Changing a minibinder against an archaeal ASCH domain protein, step by step

The target is an ASCH domain-containing protein from Thermoplasmata.

Target sequence: MRERSVPVNFTVESLEKPLGERRVKATIRSRGYIRKHGLKPGEKIEVKYRRKRVGFAVIIKVRRMSYDDLYNPEVFQKAGFTSADELIKVVKGFFSWQWRRIKAGKQKMYFIEFRWI

Starting minibinder: SLTKKEQKQILSNMQDVLDADMYDKLNRINELEAEGSPKAKKEAVRLKAIIKVKDAIYQAPQAMIDQ

Nothing was measured in a lab; the structures and the effect of every change are computed predictions.

Step 1 changed Asn13 to Lys and Asp16 to Gln in the binder's first helix. Asn13 had grazed target Arg35, while Asp16 had formed salt bridges with target Arg31 and Arg35 and rested on Gly32. Predicted affinity was lower than for the starting design, which remained the incumbent. Gln16 still hydrogen-bonded to Arg35, but the salt bridges were gone and Lys13 found no lasting partner. Removing a negative charge and adding a positive one beside these arginines probably weakened the attraction.

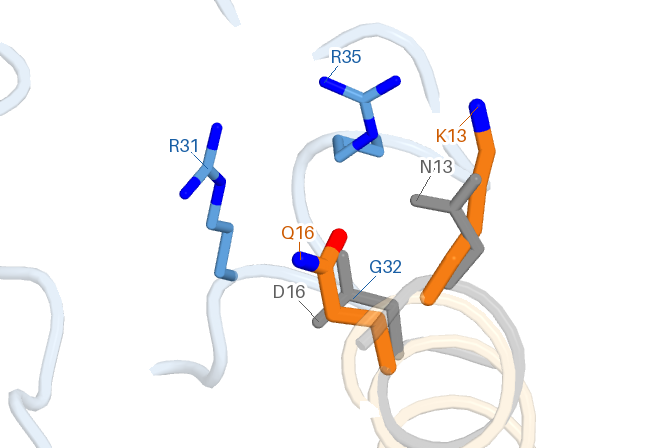
Asp16 to Gln and Asn13 to Lys by target Arg31, Gly32 and Arg35, with old side chains gray, new ones orange and target residues blue. Dashes in these pictures mark polar contacts in a single prediction; the text counts only contacts that most of the models share.

Step 2 changed Ala20 to Leu, Asp24 to Tyr and Asn27 to Leu. On the target, Ala20 had sat against Gly32 and Lys36, Asp24 had paired with Lys36 and His37, and Asn27 had hydrogen-bonded to Thr11 and the Asn9 backbone. The changes were predicted to destabilize the complex greatly. No reliable binding arrangement emerged. Crowding at 20 and lost polar bonds at 24 and 27 were both plausible causes.

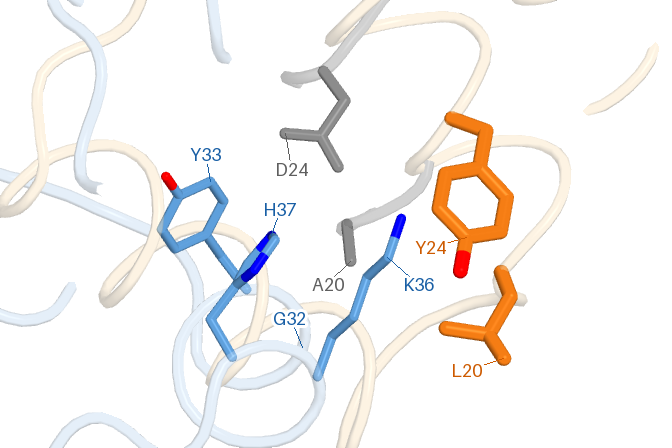
Ala20 to Leu and Asp24 to Tyr, overlaid on the earlier pose near target Gly32, Tyr33, Lys36 and His37.

Step 3 changed Asp16 to Asn, Met22 to Trp and Tyr58 to Arg. Asp16 had held the target's arginine pair, and the other two, one from each helix, had packed against target Trp97. The model suggested much lower affinity and could not place the binder with confidence. Asn lacks the charge for salt bridges, and the packing around Trp97 may also have suffered.

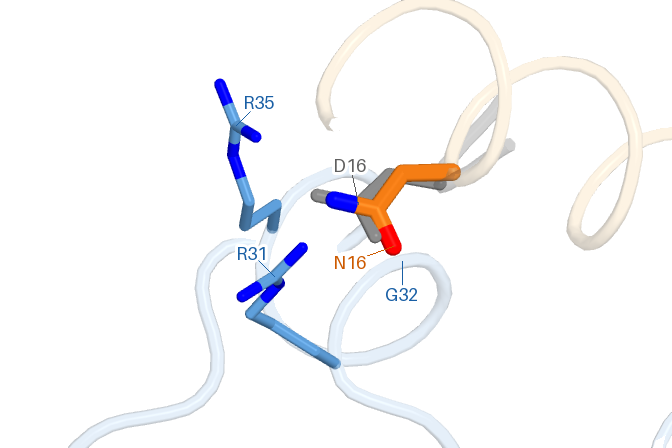
Asp16 to Asn, overlaid on the earlier pose near target Arg31, Gly32 and Arg35.

Step 4 changed Tyr23 to Trp and Asp55 to Val. Tyr23 had hydrogen-bonded to target Arg29 and nestled among Tyr33, Phe94 and Phe95; Asp55 had touched target Trp97. Predicted affinity fell far below the incumbent's. The binder shifted, neither new residue kept a stable contact, and binder Asp19 and Asp24 lost hydrogen bonds. The larger indole may not have fitted the aromatic site.

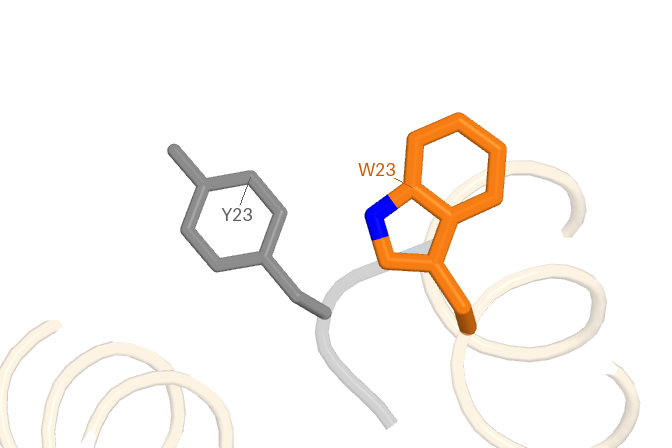
Tyr23 to Trp, with the old binder overlaid on the new pose and no target residue near enough to draw.

Step 5 changed Asp24 to Glu, Lys25 to Met and Lys54 to Met. Asp24 had made a salt bridge to target Lys36 and a hydrogen bond to His37; neither lysine had a steady partner. The changes were predicted to stabilize the complex, and all three were carried forward. Glu24 kept those bonds and also packed on target Tyr33. Binder Asp21 gained a salt bridge to target Lys36, and binder Gln59 a hydrogen bond to the target's Trp97 backbone. The methionines stayed off the interface, so either the longer acid or the loss of positive charge facing a basic target could have helped.

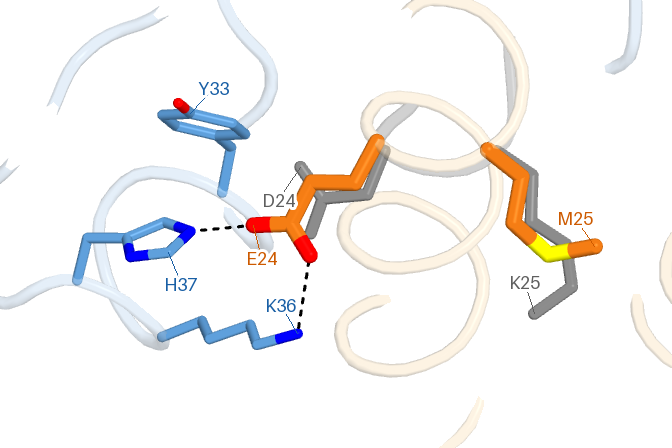
Asp24 to Glu and Lys25 to Met, with target Tyr33, Lys36 and His37.

Step 6 changed Glu24 to Thr, Ala34 to Lys and Asp66 to Ala. Glu24 had engaged target Tyr33, Lys36 and His37, Ala34 had brushed target Arg50, and Asp66 had paired with target Arg101. The model suggested a large drop in affinity, with no dependable pose. Each change made the binder more positive near a basic target residue, which probably explained it.

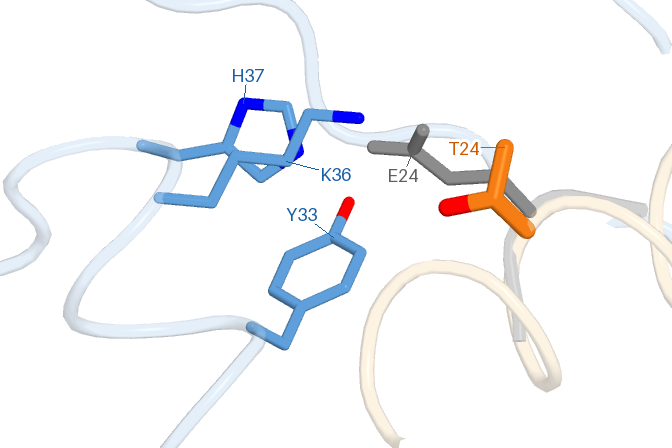
Glu24 to Thr, overlaid on the earlier pose near target Tyr33, Lys36 and His37.

Step 7 changed Asp19 to Trp and Tyr58 to Phe. Asp19 had touched target Ser30 and hydrogen-bonded to Trp97 and Gln98, the residues against which Tyr58 lay. The variant's predicted affinity was far below the incumbent's, and its placement was uncertain. Tryptophan's bulk was the likelier problem, though the missing hydroxyl at 58 could have contributed.

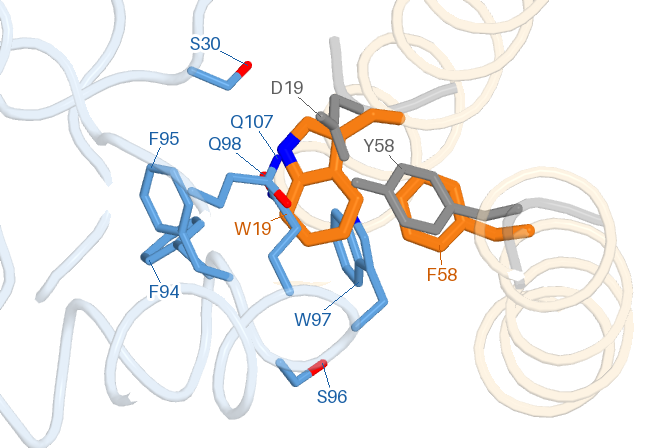
Asp19 to Trp and Tyr58 to Phe, overlaid on the earlier pose near target Ser30, Trp97 and Gln98.

Step 8 changed Tyr23 to Phe, Asn27 to Gln and Asn30 to His. Tyr23 had hydrogen-bonded to target Arg29, both asparagines to target Thr11, and Asn27 also to the target's Asn9 backbone. The complex's predicted stability was about unchanged, and the incumbent stayed. Phe23 kept its aromatic packing, Gln27 the backbone bond, and His30 the Thr11 bond. Added packing may have offset the lost polar contacts, which included binder Glu31's salt bridge to target Arg51.

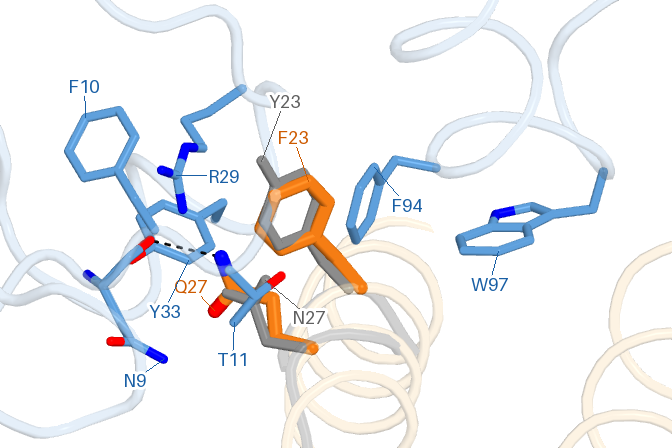
Tyr23 to Phe and Asn27 to Gln, with target Asn9, Thr11, Arg29, Tyr33 and Phe94.

Step 9 changed Asn27 to Arg and Asp55 to Leu. Asn27 had bonded to target Asn9 and Thr11, while Asp55 had only skimmed target Trp97. The model suggested much weaker binding. Leu55 packed on Trp97, but Arg27 lost those hydrogen bonds and brought its charge close to target Arg29. Repulsion and the missing backbone bond probably outweighed the new packing.

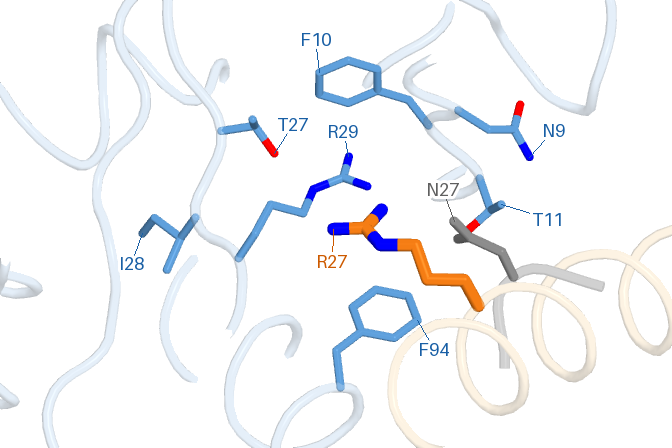
Asn27 to Arg, with target Asn9, Thr11, Arg29 and Phe94.

Step 10 changed Ser12 to Asp, Glu31 to Gly and Gln59 to Val. On the target, Ser12 had hydrogen-bonded to Arg31, Glu31 had bonded to Asn9 and paired with Arg51, and Gln59 had reached the Trp97 backbone. Predicted affinity was lower than the incumbent's. All those bonds disappeared, and Asp12 hardly met Arg31 despite its opposite charge. Glycine may also have loosened the helix.

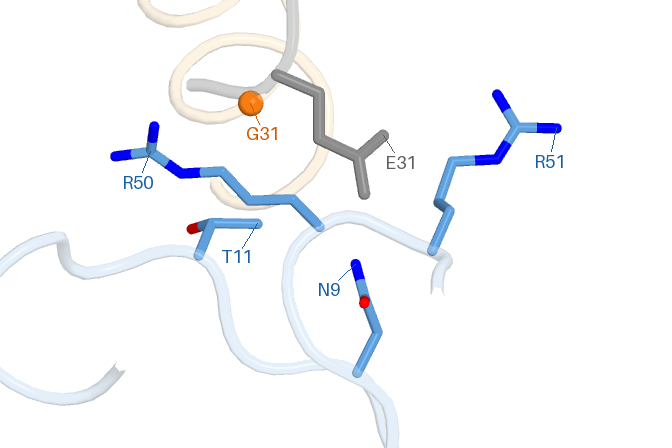
Glu31 to Gly, with target Asn9, Thr11, Arg50 and Arg51.

Step 11 changed Ser12 to Asn, Asn30 to Asp and Glu31 to Ala. The old residues had bonded to target Arg31, Thr11, and Asn9 and Arg51, respectively. The changes were predicted to destabilize the complex severely, leaving no trustworthy pose. Losing Glu31 was again a suspect, although its companions might explain the steeper fall.

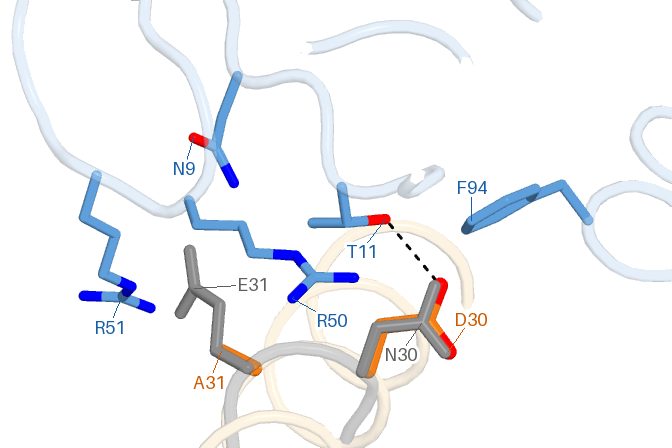
Glu31 to Ala and Asn30 to Asp, with target Asn9, Thr11, Arg50, Arg51 and Phe94.

Step 12 changed Asn13 to Asp, Asp19 to Ala and Glu24 back to Asp. Asn13 had hydrogen-bonded to target Arg35, Asp19 to target Trp97 and Gln98, and Glu24 had engaged target Tyr33, Lys36 and His37. The model left affinity about where it was, so nothing was kept. Asp13 gained a salt bridge to Arg35, Ala19 made only glancing contact, and Asp24 kept its polar bonds but left Tyr33. Either Asp19's bonds mattered little or the new salt bridge compensated.

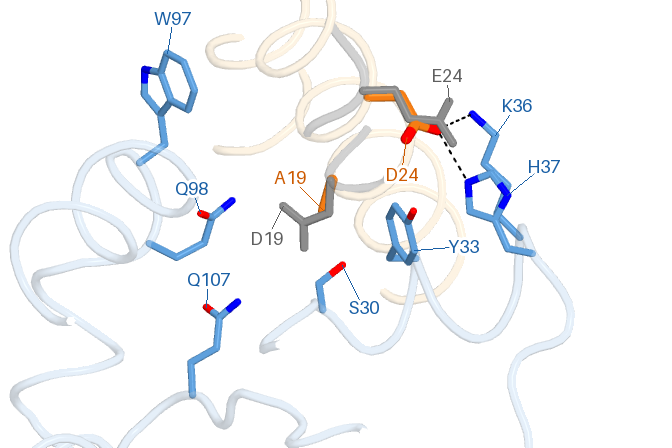
Glu24 to Asp and Asp19 to Ala, with target Ser30, Tyr33, Lys36, His37, Trp97 and Gln98.

Step 13 changed Asp16 to Asn and Glu31 to Ala. Asp16 had paired with target Arg31 and Arg35, and Glu31 with target Arg51. Predicted affinity was far lower than the incumbent's, and the binder could not be positioned reliably. Neutralizing both acids probably removed anchors at both ends of the first helix's binding face.

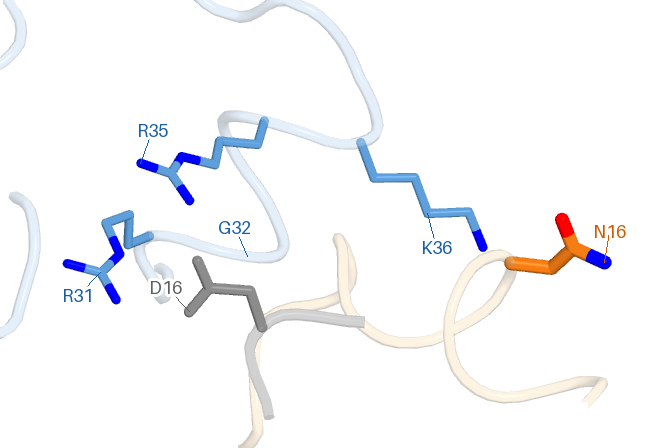
Asp16 to Asn, overlaid on the earlier pose near target Arg31, Gly32, Arg35 and Lys36.

Step 14 changed Asp21 to Glu, Tyr23 to Phe and Ala44 to Val. Asp21 had paired with target Lys36, Tyr23 had contacted target Arg29, Tyr33 and Phe94, and Ala44 lay off the interface. Predicted stability was essentially unchanged, and the incumbent stood. Glu21 kept the Lys36 salt bridge while binder Glu24 lost its own, and Val44 made no steady contact. Phe23 packed as before, suggesting that the ring mattered more than the hydroxyl.

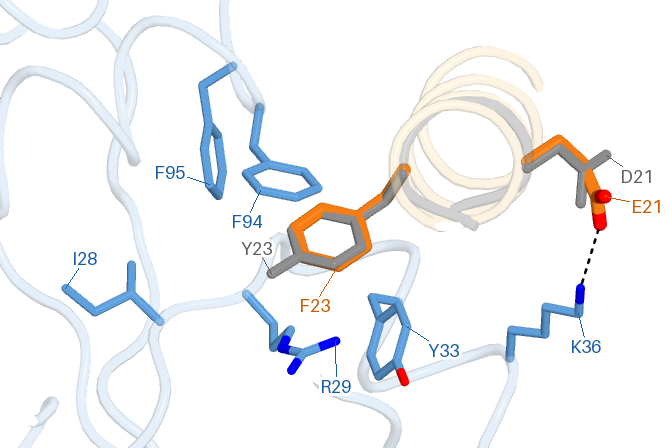
Tyr23 to Phe and Asp21 to Glu, with target Arg29, Tyr33, Lys36, Phe94 and Phe95.

Step 15 changed Tyr23 to Phe and Tyr58 to Lys. Tyr23 had filled the target's aromatic site, and Tyr58 had lain against target Trp97 and Gln98. The model suggested lower affinity. Phe23 stayed packed, but Lys58 left Trp97 and only grazed Gln98. Since Phe23 had appeared in two neutral variants, losing the ring at 58 for a positive charge was the likelier cause.

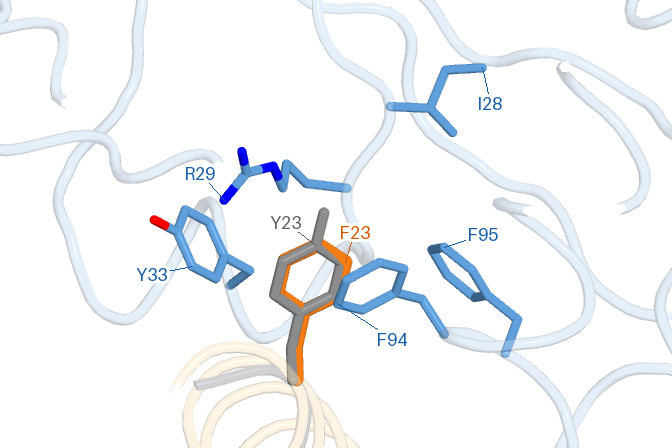
Tyr23 to Phe, with target Arg29, Tyr33, Phe94 and Phe95.

Step 16 changed Tyr23 to Val, Glu24 to Gln and Gln62 to His. On the target, Tyr23 had packed among Arg29, Tyr33 and Phe94, Glu24 had paired with Lys36, and Gln62 had touched Arg101. Predicted affinity fell far below the incumbent's, without a credible pose. Valine probably underfilled the aromatic site, and glutamine could not form a salt bridge.

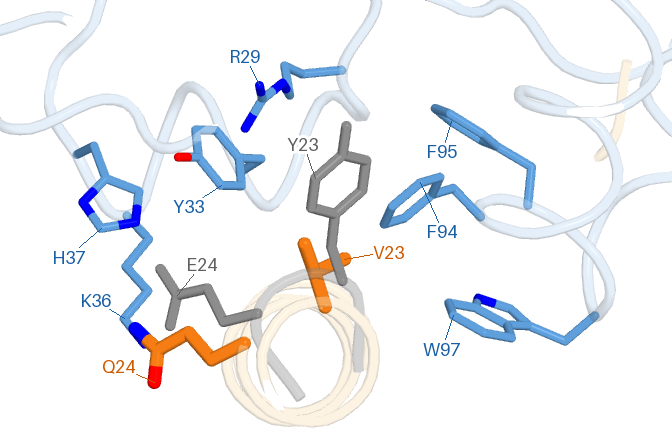
Tyr23 to Val and Glu24 to Gln, overlaid on the earlier pose near target Arg29, Tyr33, Lys36, His37 and Phe94.

Step 17 changed Asp19 and Asp66 to Tyr. Asp19 had bonded to target Trp97 and Gln98, and Asp66 had paired with target Arg101. The changes were predicted to destabilize the complex. Tyr19 packed on Gln98 and hydrogen-bonded to Arg101, but Tyr66 had no lasting partner, and binder Tyr58 and Gln59 lost hold of Trp97. The ring at 19 may have displaced them, adding to the cost of the lost salt bridge.

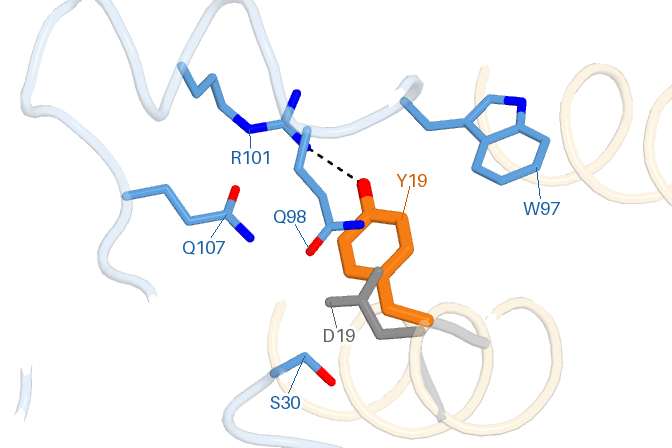
Asp19 to Tyr, with target Ser30, Trp97, Gln98, Arg101 and Gln107.

Step 18 changed Glu24 to Lys, Gln59 to Phe and Asp66 to Tyr. The old residues had bonded to target Lys36 and His37, the Trp97 backbone, and Arg101, respectively. The model suggested far lower affinity and gave no convincing placement. Lys24 would probably repel Lys36, and neither aromatic replacement could reproduce its predecessor's bond.

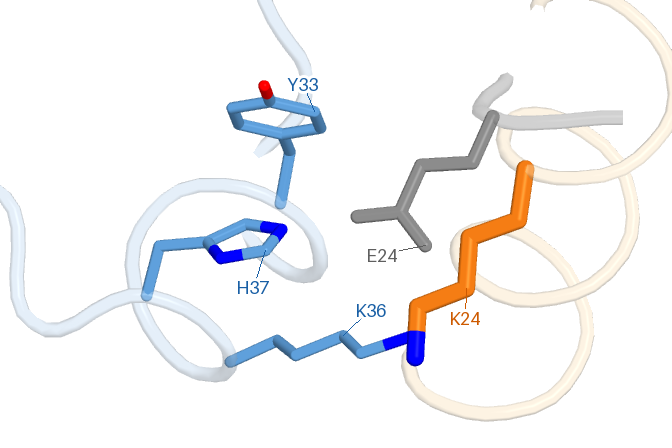
Glu24 to Lys, overlaid on the earlier pose near target Tyr33, Lys36 and His37.

Step 19 changed Asn27 to Gln and Pro61 to Leu. Asn27 had hydrogen-bonded to target Thr11 and the Asn9 backbone and packed on Thr11 and Phe94; Pro61, in the second helix, had no steady target contact. Predicted affinity was higher than the incumbent's, and both changes were kept. Gln27 retained the backbone bond and traded the Thr11 bond for packing on Asn9, while binder Asp19 gained a hydrogen bond to target Ser30. Leu61 stayed off the interface, but replacing proline may have steadied the helix. Gln27 had also appeared in neutral step 8, so neither change could take sole credit.

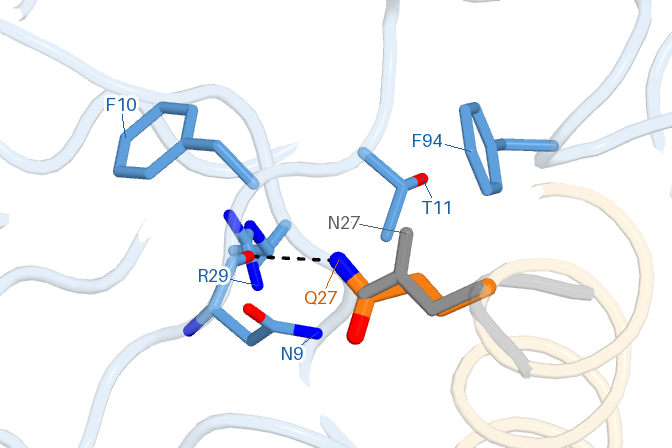
Asn27 to Gln, with target Asn9, Phe10, Thr11, Arg29 and Phe94.

That variant was the best overall, with a confidently modelled interface and predicted binding far better than the start. It carried Glu24, Met25, Gln27, Met54 and Leu61.

Final minibinder: SLTKKEQKQILSNMQDVLDADMYEMLQRINELEAEGSPKAKKEAVRLKAIIKVMDAIYQALQAMIDQ

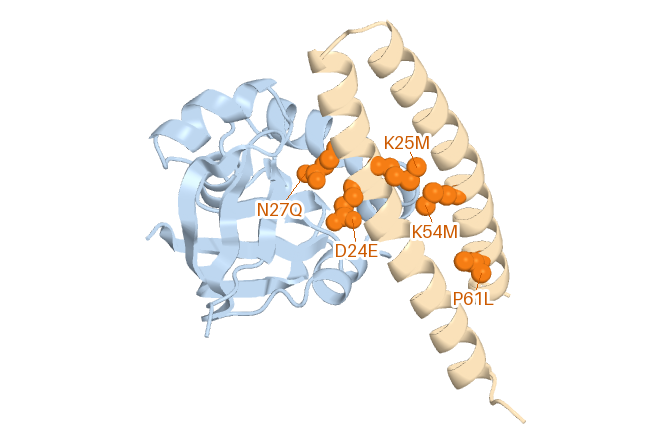
The final complex, with the target pale blue, the binder pale orange and side chains differing from the start as orange spheres.

Although the changes always came in groups, the predictions favored a consistent pattern. Acids suited the target's basic residues: binder Asp16 against Arg31 and Arg35, Asp or Glu at 21 and 24 against Lys36, Glu31 against Arg51 and, less certainly, Asp66 against Arg101. Binder position 23 favored Tyr or Phe against target Tyr33 and Phe94, and position 27 a neutral amide reaching the target's Asn9 backbone. Target Trp97 was held by binder Met22, Leu26 and Tyr58, with Gln59 bonding to its backbone. The predictions argued against neutralizing the acids at 16, 24 and 31, adding positive charge at the interface, putting bulky residues at 19 or 20, and using Trp or Val at 23.